# Shaping a nanobody against a LuxR-type regulator

The target is a LuxR C-terminal-related transcriptional regulator from Nocardiaceae, possibly just one domain of that protein. The binding site is mostly helical, with loops along its edges, and mixes charged side chains with nonpolar ones.

Target sequence: MRLSDREIEILRMWLMTESKAEVAACLHVTVATVSTHIARIREKYTRVGRPAPTKTALLVRALQDGVITIDEL

Starting nanobody: QVQLQESGGGLVQAGGSLRLSCAASGRTASSLDMGWFRQAPGKEREFVTAIKWDDSSTNYADSVKGRFTISRDNAKNTAYLQMNSLKPEDTAVYYCAGILVRRDGRLTVKFYWGQGTQVTVSS

This is the structural model for those sequences.
């Protein structure tokens, strides 16, 4: 499984912010667009047997994959 | 480190206009993307609009496109929200957001919030 540079950016912002509205503001996109990207990232994890149905689960996956580090949180 | 001061809220009749201001101060104030969020009673805070620190890009929630305009004066580190054709559903506390995005390594982001200003649109 491989996330694009854009997907990594969105995932990192999602994990570093309090809401999708904050991500939308940072990336200058709509909240609907943020939700779509997060859903696609979750689908990629599910397809490889590493489901991430919650933000907490997604954080665990991102830490495991080095997408984000504990020091950044 | 960063302080945001909103002004310009108030009571206005439907169809009217208001202009909100948000002055940023502090060490990184000149580097902030700036935006506006709003929160009506019993609802989640929602995105309204944002503008990049270098004035290169703006975006708007669909519900306000064509009626609201964000601008900024970088000499004053101040963002403005011009609200025209106001509707009762625009009634909310409006919060200024300062958004520090750092790209000198891996992407990081920090939000700063104002205390909010009430906008009330009567029918």
């Amino acid at each position: 499984m491989r996330l694009s540079d854009r997907e990594i950016e969105i995932l990192r912002m999602w994990l570093m912010t309090e809401s999708k509205a904050e991500v939308a503001a940072c990336l200058h996109v709509t909240v609907a667009t943020v939700s779509t990207h997060i859903a696609r990232i979750r689908e990629k994890y599910t397809r490889v047997g590493r489901p991430a149905p919650t933000k907490t689960a997604l954080l665990v996956r991102a830490l495991q994959d080095g997408v984000i580090t504990i020091d950044e949180l | 480190q960063v302080q945001l001061q909103e002004s310009g809220g108030g009571l206005v009749q439907a169809g009217g206009s208001l202009r909100l201001s948000c002055a940023a101060s502090g060490r990184t104030a000149s580097s902030l993307d700036m935006g506006w969020f709003r929160q009506a009673p019993g609802k989640e805070r929602e995105f309204v609009t944002a503008i990049k620190w270098d004035d290169s890009s703006t975006n708007y929630a669909d519900s306000v496109k064509g009626r609201f305009t964000i601008s900024r004066d970088n000499a004053k580190n101040t963002a403005y929200l011009q609200m025209n054709s106001l509707k009762p559903e625009d009634t909310a506390v409006y919060y200024c957001a300062g958004i520090l995005v750092r790209r000198d390594g891996r992407l990081t982001v920090k939000f700063y919030w104002g205390q909010g200003t009430q906008v009330t649109v009567s029918s």

Numbering runs sequentially along each chain rather than by an antibody scheme. Target residues are marked as such, and all others belong to the nanobody. Every structure and effect below comes from computer prediction, and real binding may differ.

At the start, CDR3 stretches from target E9 and R12 across to C26, while CDR2 meets target H28. Framework residues F37, F47 and W113 together cover target A21, E22 and A25. Each mutant is built on the running best and compared with it.

## Around target A25, C26 and H28

Q: N59 touches target H28 and hydrogen-bonds to the target V29 backbone. I99 grazes target A25 and C26, and V109 rests on target M16 and C26. What does N59S/I99T/V109I do?

A: It is predicted to diminish binding greatly, leaving no reliable pose. Shortening N59 or making position 99 polar could be responsible, but the mutations cannot be separated.

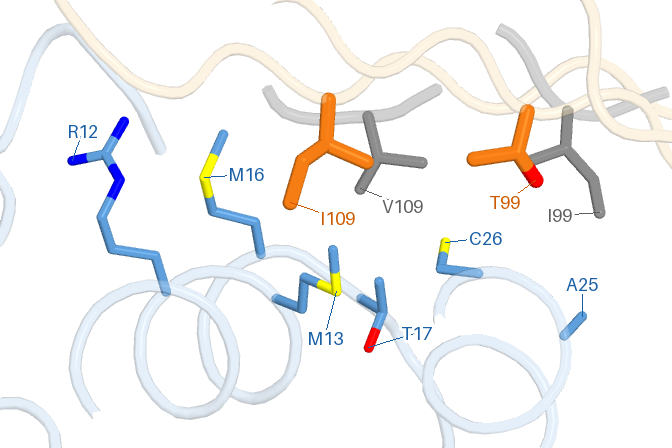
V109I and I99T near target M16, A25 and C26, with old side chains in gray, new ones in orange and target residues in blue. Each close-up shows one of several predicted models, with close polar atoms joined by dashes; the text counts only contacts that most of the models share.

Q: S31 and D55 have no lasting target contact, and I99 only brushes target A25 and C26. How does S31T/D55G/I99V fare?

A: Predicted binding again diminishes sharply, with no dependable pose. Both mutants so far shrink I99, which may support the CDR3 loop more than its light contacts suggest.

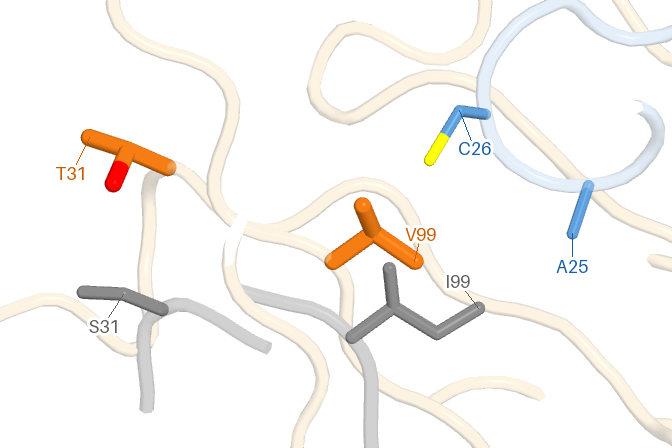
I99V and S31T, shown with target A25 and C26.

Q: T58 makes glancing contact with target H28. What about T58I?

A: Predicted binding is essentially unchanged, and the starting design stays. I58 has no steady contact, so the added nonpolar surface probably goes unused.

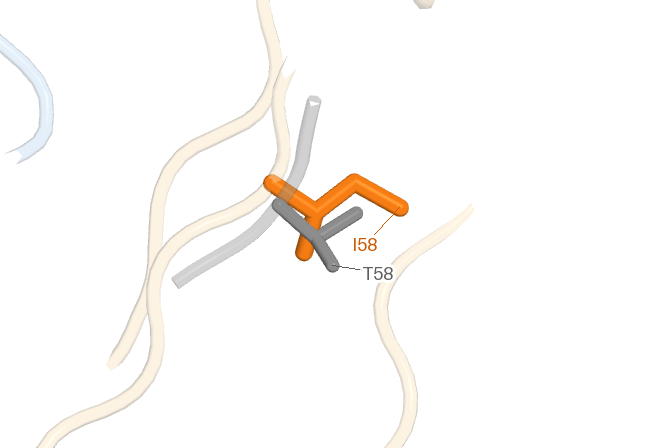
T58I, with no target residue close enough to be drawn.

## Along CDR3

Q: T58 skims target H28, and R103 forms a salt bridge with target E9. L107 lies against target E9 and M13, with its backbone hydrogen-bonded to target R12. What follows from T58L/R103Y/L107E?

A: This mutant is predicted to diminish binding severely, and no clear pose emerges. Removing a positive charge and adding a negative one beside the acidic target E9 is a plausible cause.

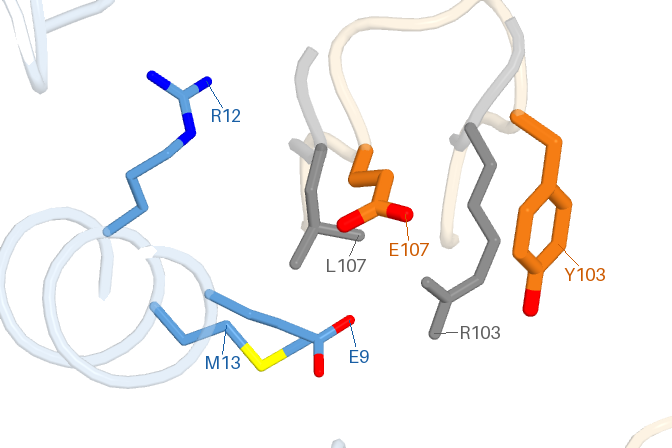
L107E and R103Y laid onto the earlier pose, with target E9, R12 and M13.

Q: S57 grazes target H28, I99 grazes target A25 and C26, and F111 sits against target T17, E22 and C26. What happens with S57R/I99G/F111L?

A: Binding is expected to diminish greatly, and the pose becomes uncertain. Trimming both I99 and F111 may leave too little nonpolar bulk near target C26, though S57R could contribute.

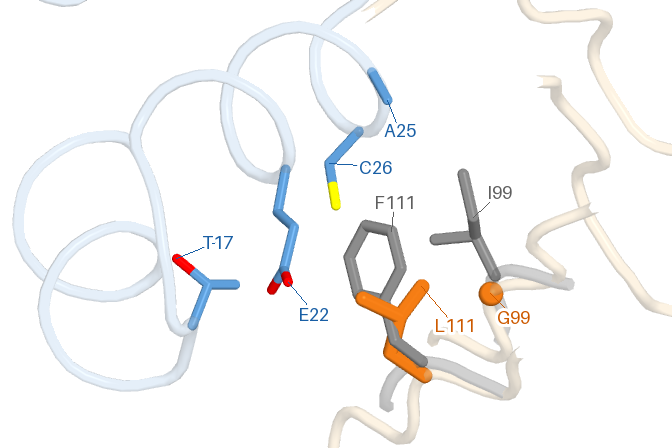
F111L and I99G laid onto the earlier pose, with target T17, E22, A25 and C26.

Q: I51 brushes target H28, and I99 brushes target A25 and C26. R106 lies along target R12 despite their like charges, hydrogen-bonds to the target G66 and V67 backbone, and pairs with target E72. What does I51S/I99F/R106G do?

A: It is predicted to diminish binding. S51 still brushes target H28, F99 settles against target A25 and C26, and F47, S57 and V101 gain contacts. However, G106 hardly reaches target R12, and F111 leaves target T17. Losing the arginine's polar network probably outweighs the added packing.

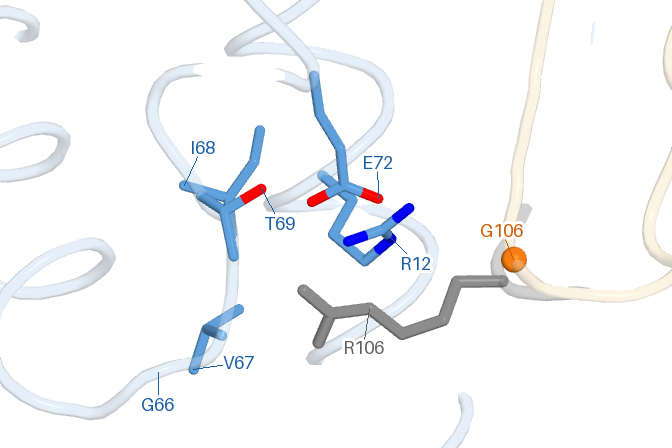
R106G beside target R12, G66, V67 and E72.

Q: F111 spans target T17, E22 and C26. What is the effect of F111L alone?

A: Predicted binding diminishes. L111 keeps target E22 and C26 but misses T17, and T108 slips off target M16. A new hydrogen bond from D33 to target H28 and extra packing by N59 and I99 do not compensate. Leucine seems too small to replace the broad aromatic ring.

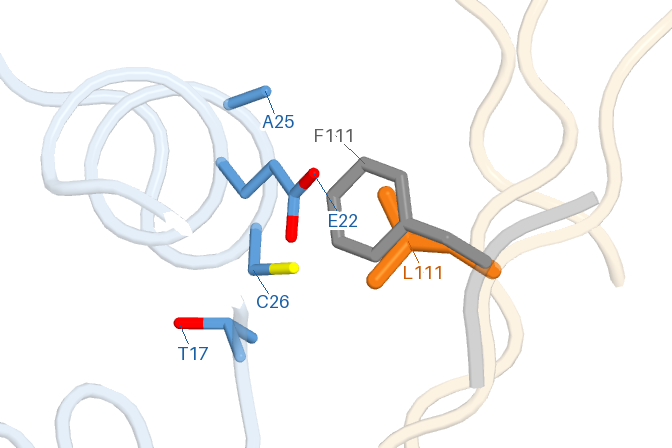
F111L with target T17, E22, A25 and C26.

Q: R103 pairs with target E9, R106 engages target R12, G66, V67 and E72, and F111 covers target T17, E22 and C26. How does R103K/R106N/F111V compare?

A: It is predicted to diminish binding heavily, with no trustworthy pose. Lysine keeps the charge at 103, but asparagine and valine are likely too short for the contacts at 106 and 111.

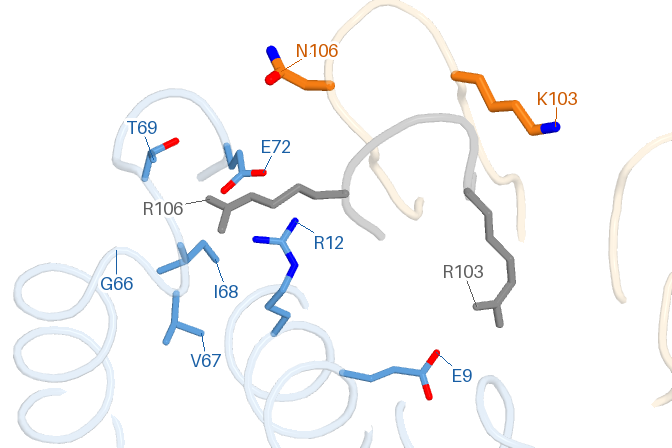
R106N and R103K laid onto the earlier pose, with target E9, R12, G66, V67 and E72.

Q: V101 has no steady contact with the target. What does V101I change?

A: The mutation is predicted to boost binding and is carried into the running best. I101 now touches target C26, suggesting that one extra carbon closes a small gap beside this nonpolar side chain.

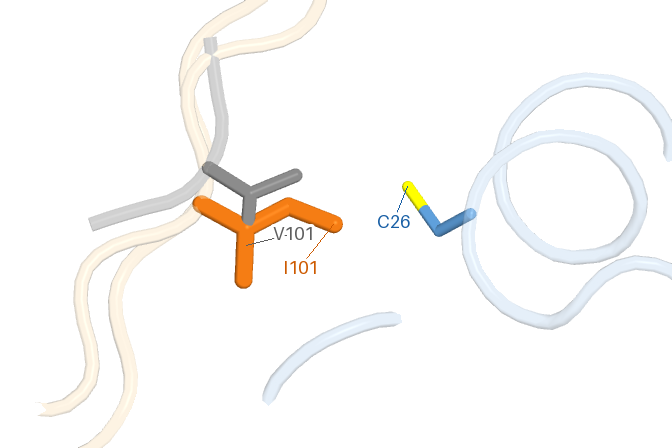
V101I next to target C26.

## From target H28 to E9 and R12

Q: K52 leans on target H28, and D104 has no stable contact. L107 meets target E9 and M13, with a backbone hydrogen bond to target R12. What comes of K52R/D104E/L107V?

A: Together they are predicted to boost binding, and all three are kept. R52 stays on target H28, and E104 remains free. V107 retains leucine's contacts and also nestles against target R12. The compact side chain may seat CDR3 more closely, though no mutation is isolated.

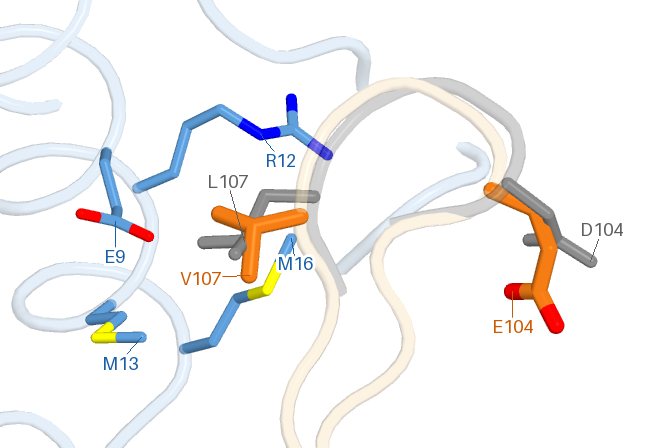
L107V and D104E with target E9, R12, M13 and M16.

Q: R52 contacts target H28, R106 engages target R12, G66, V67 and E72, and V107 meets target E9, R12 and M13. What about R52K/R106M/V107I?

A: Binding is predicted to diminish. K52 and I107 preserve their predecessors' contacts. M106 still lies on target R12 but loses the hydrogen bonds and salt bridge, which are probably worth more than relief from the like charge.

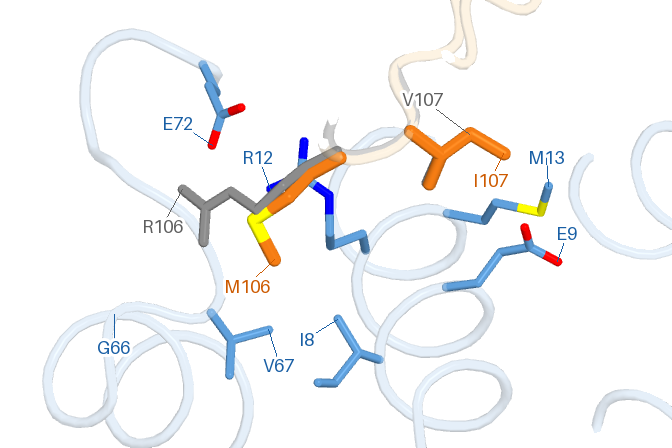
V107I and R106M with target E9, R12, M13, G66, V67 and E72.

Q: T58 skims target H28, N59 rests on it, and I101 touches target C26. What does T58I/N59V/I101F do?

A: A large drop in binding is predicted, and the nanobody shifts position. I58 has no steady contact, V59 meets target A57, and F101 meets target K55 and T56. R106 loses target R12 and G66. Since T58I alone was neutral, suspicion falls on the loss of polar N59 or on a ring too bulky for position 101.

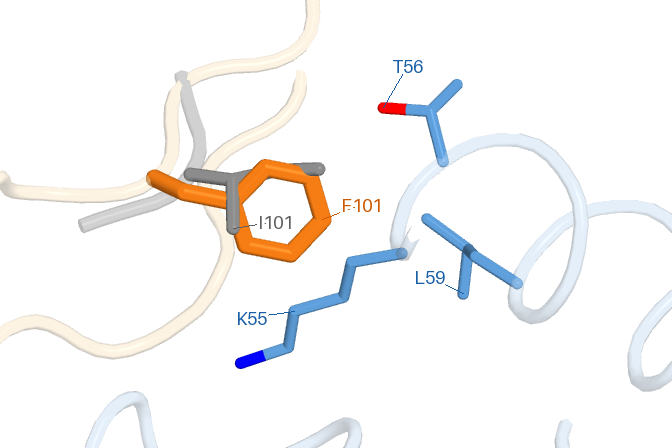
I101F with target K55, T56 and L59, the old binder laid onto the new pose.

Q: R52 lies on target H28, R103 pairs with target E9, and V107 contacts target E9, R12 and M13. How does R52K/R103Y/V107L fare?

A: It is predicted to diminish binding greatly. K52 keeps target H28, L107 retains only its backbone bond to target R12 alongside its E9 and M13 contacts, and Y103 scarcely reaches target E9. Two mutations simply restore starting residues, so the lost salt bridge probably accounts for part of the drop.

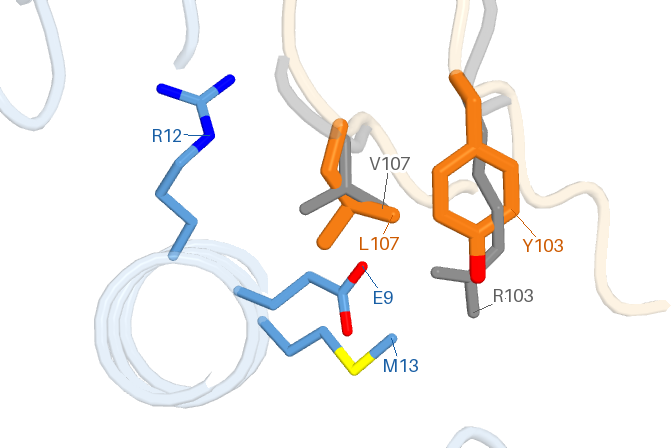
V107L and R103Y with target E9, R12 and M13.

## The CDR2 edge and position 111

Q: R52 rests on target H28, T58 grazes it, and F111 covers target T17, E22 and C26. What happens with R52S/T58I/F111S?

A: Predicted binding diminishes steeply, and no reliable pose remains. Serines at 52 and 111 strip bulk from separate parts of the interface, and either or both may be responsible.

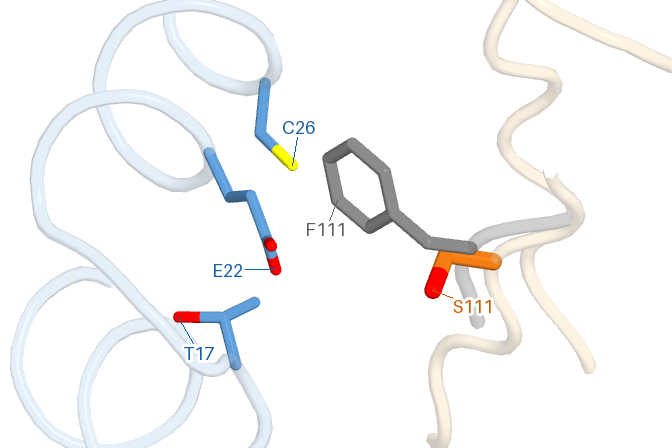
F111S laid onto the earlier pose, with target T17, E22 and C26.

Q: In the running best, S57 has no lasting target contact. What does S57T do?

A: Predicted binding holds about level, so S57 stays. T57 touches target H28, and N59 regains its hydrogen bond to the target V29 backbone. Why these additions bring no benefit is unclear.

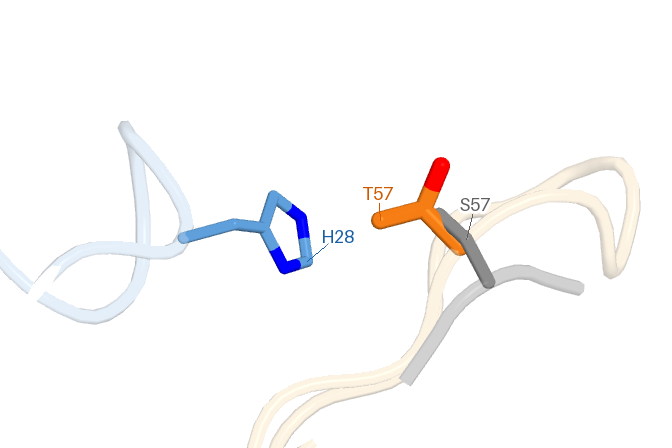
S57T beside target H28.

Q: F111 lies across target T17, E22 and C26. What about F111S by itself?

A: This single mutation is predicted to diminish binding greatly. S111 hydrogen-bonds to target E22, and I99 moves onto target C26, but the ring's packing is gone. F37 also loses target A25, and R52 loses target H28. As with F111L, the ring appears to help seat the wider interface.

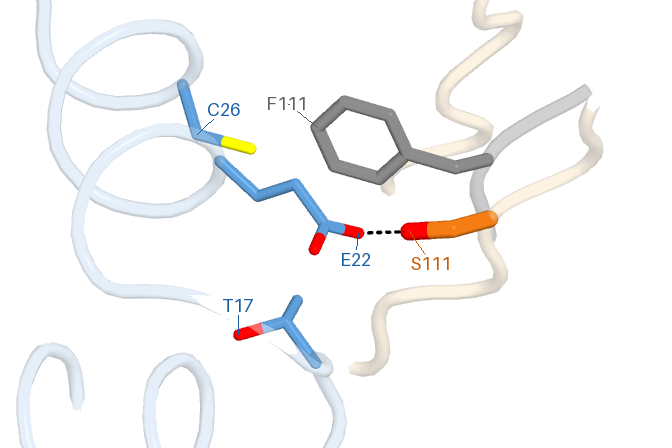
F111S with target T17, E22 and C26.

Q: S31 and G105 have no steady contact, and T58 brushes target H28. What results from S31T/T58K/G105R?

A: The combination is predicted to boost binding and becomes the running best. T31 and R105 remain free, and K58 only skims target H28. Elsewhere, R52 gains a hydrogen bond to the target C26 backbone, and S57 gains one to target H28. The benefit seems indirect, and the contacts do not show which mutation produces it.

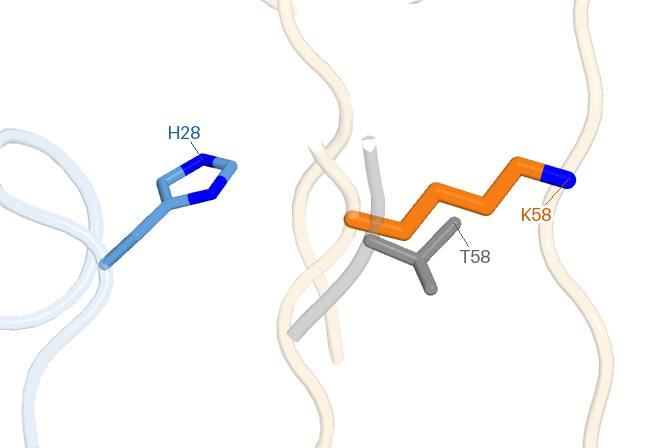
T58K beside target H28.

## What this target wants

The best design overall carries S31T/K52R/T58K/V101I/D104E/G105R/L107V. It is predicted to bind far better than the starting nanobody, with a confidently modelled interface.

Final nanobody: QVQLQESGGGLVQAGGSLRLSCAASGRTASTLDMGWFRQAPGKEREFVTAIRWDDSSKNYADSVKGRFTISRDNAKNTAYLQMNSLKPEDTAVYYCAGILIRRERRVTVKFYWGQGTQVTVSS

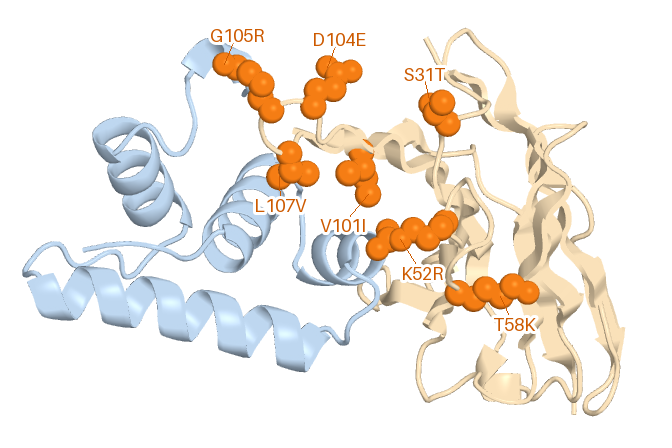
The final complex, with the target in pale blue, the nanobody in pale orange and side chains that differ from the start as orange spheres.

The predictions favor a nonpolar center, with phenylalanine at 111 across target T17, E22 and C26, and isoleucine at 101 against target C26. Single mutations support both choices. T108, V109 and framework residues F37, F47 and W113 complete this surface.

At one edge, the modelled interface favors arginine at 103 for target E9 and at 106 for target E72 and the G66 and V67 backbone, with a compact valine at 107. At the other, it favors polar R52, S57 and N59 around target H28. These preferences rest largely on combined mutants and are less certain.

The predictions argue against shrinking F111 and, more tentatively, against shrinking I99, replacing R103 or R106, or placing an acid at 107 or a large ring at 101.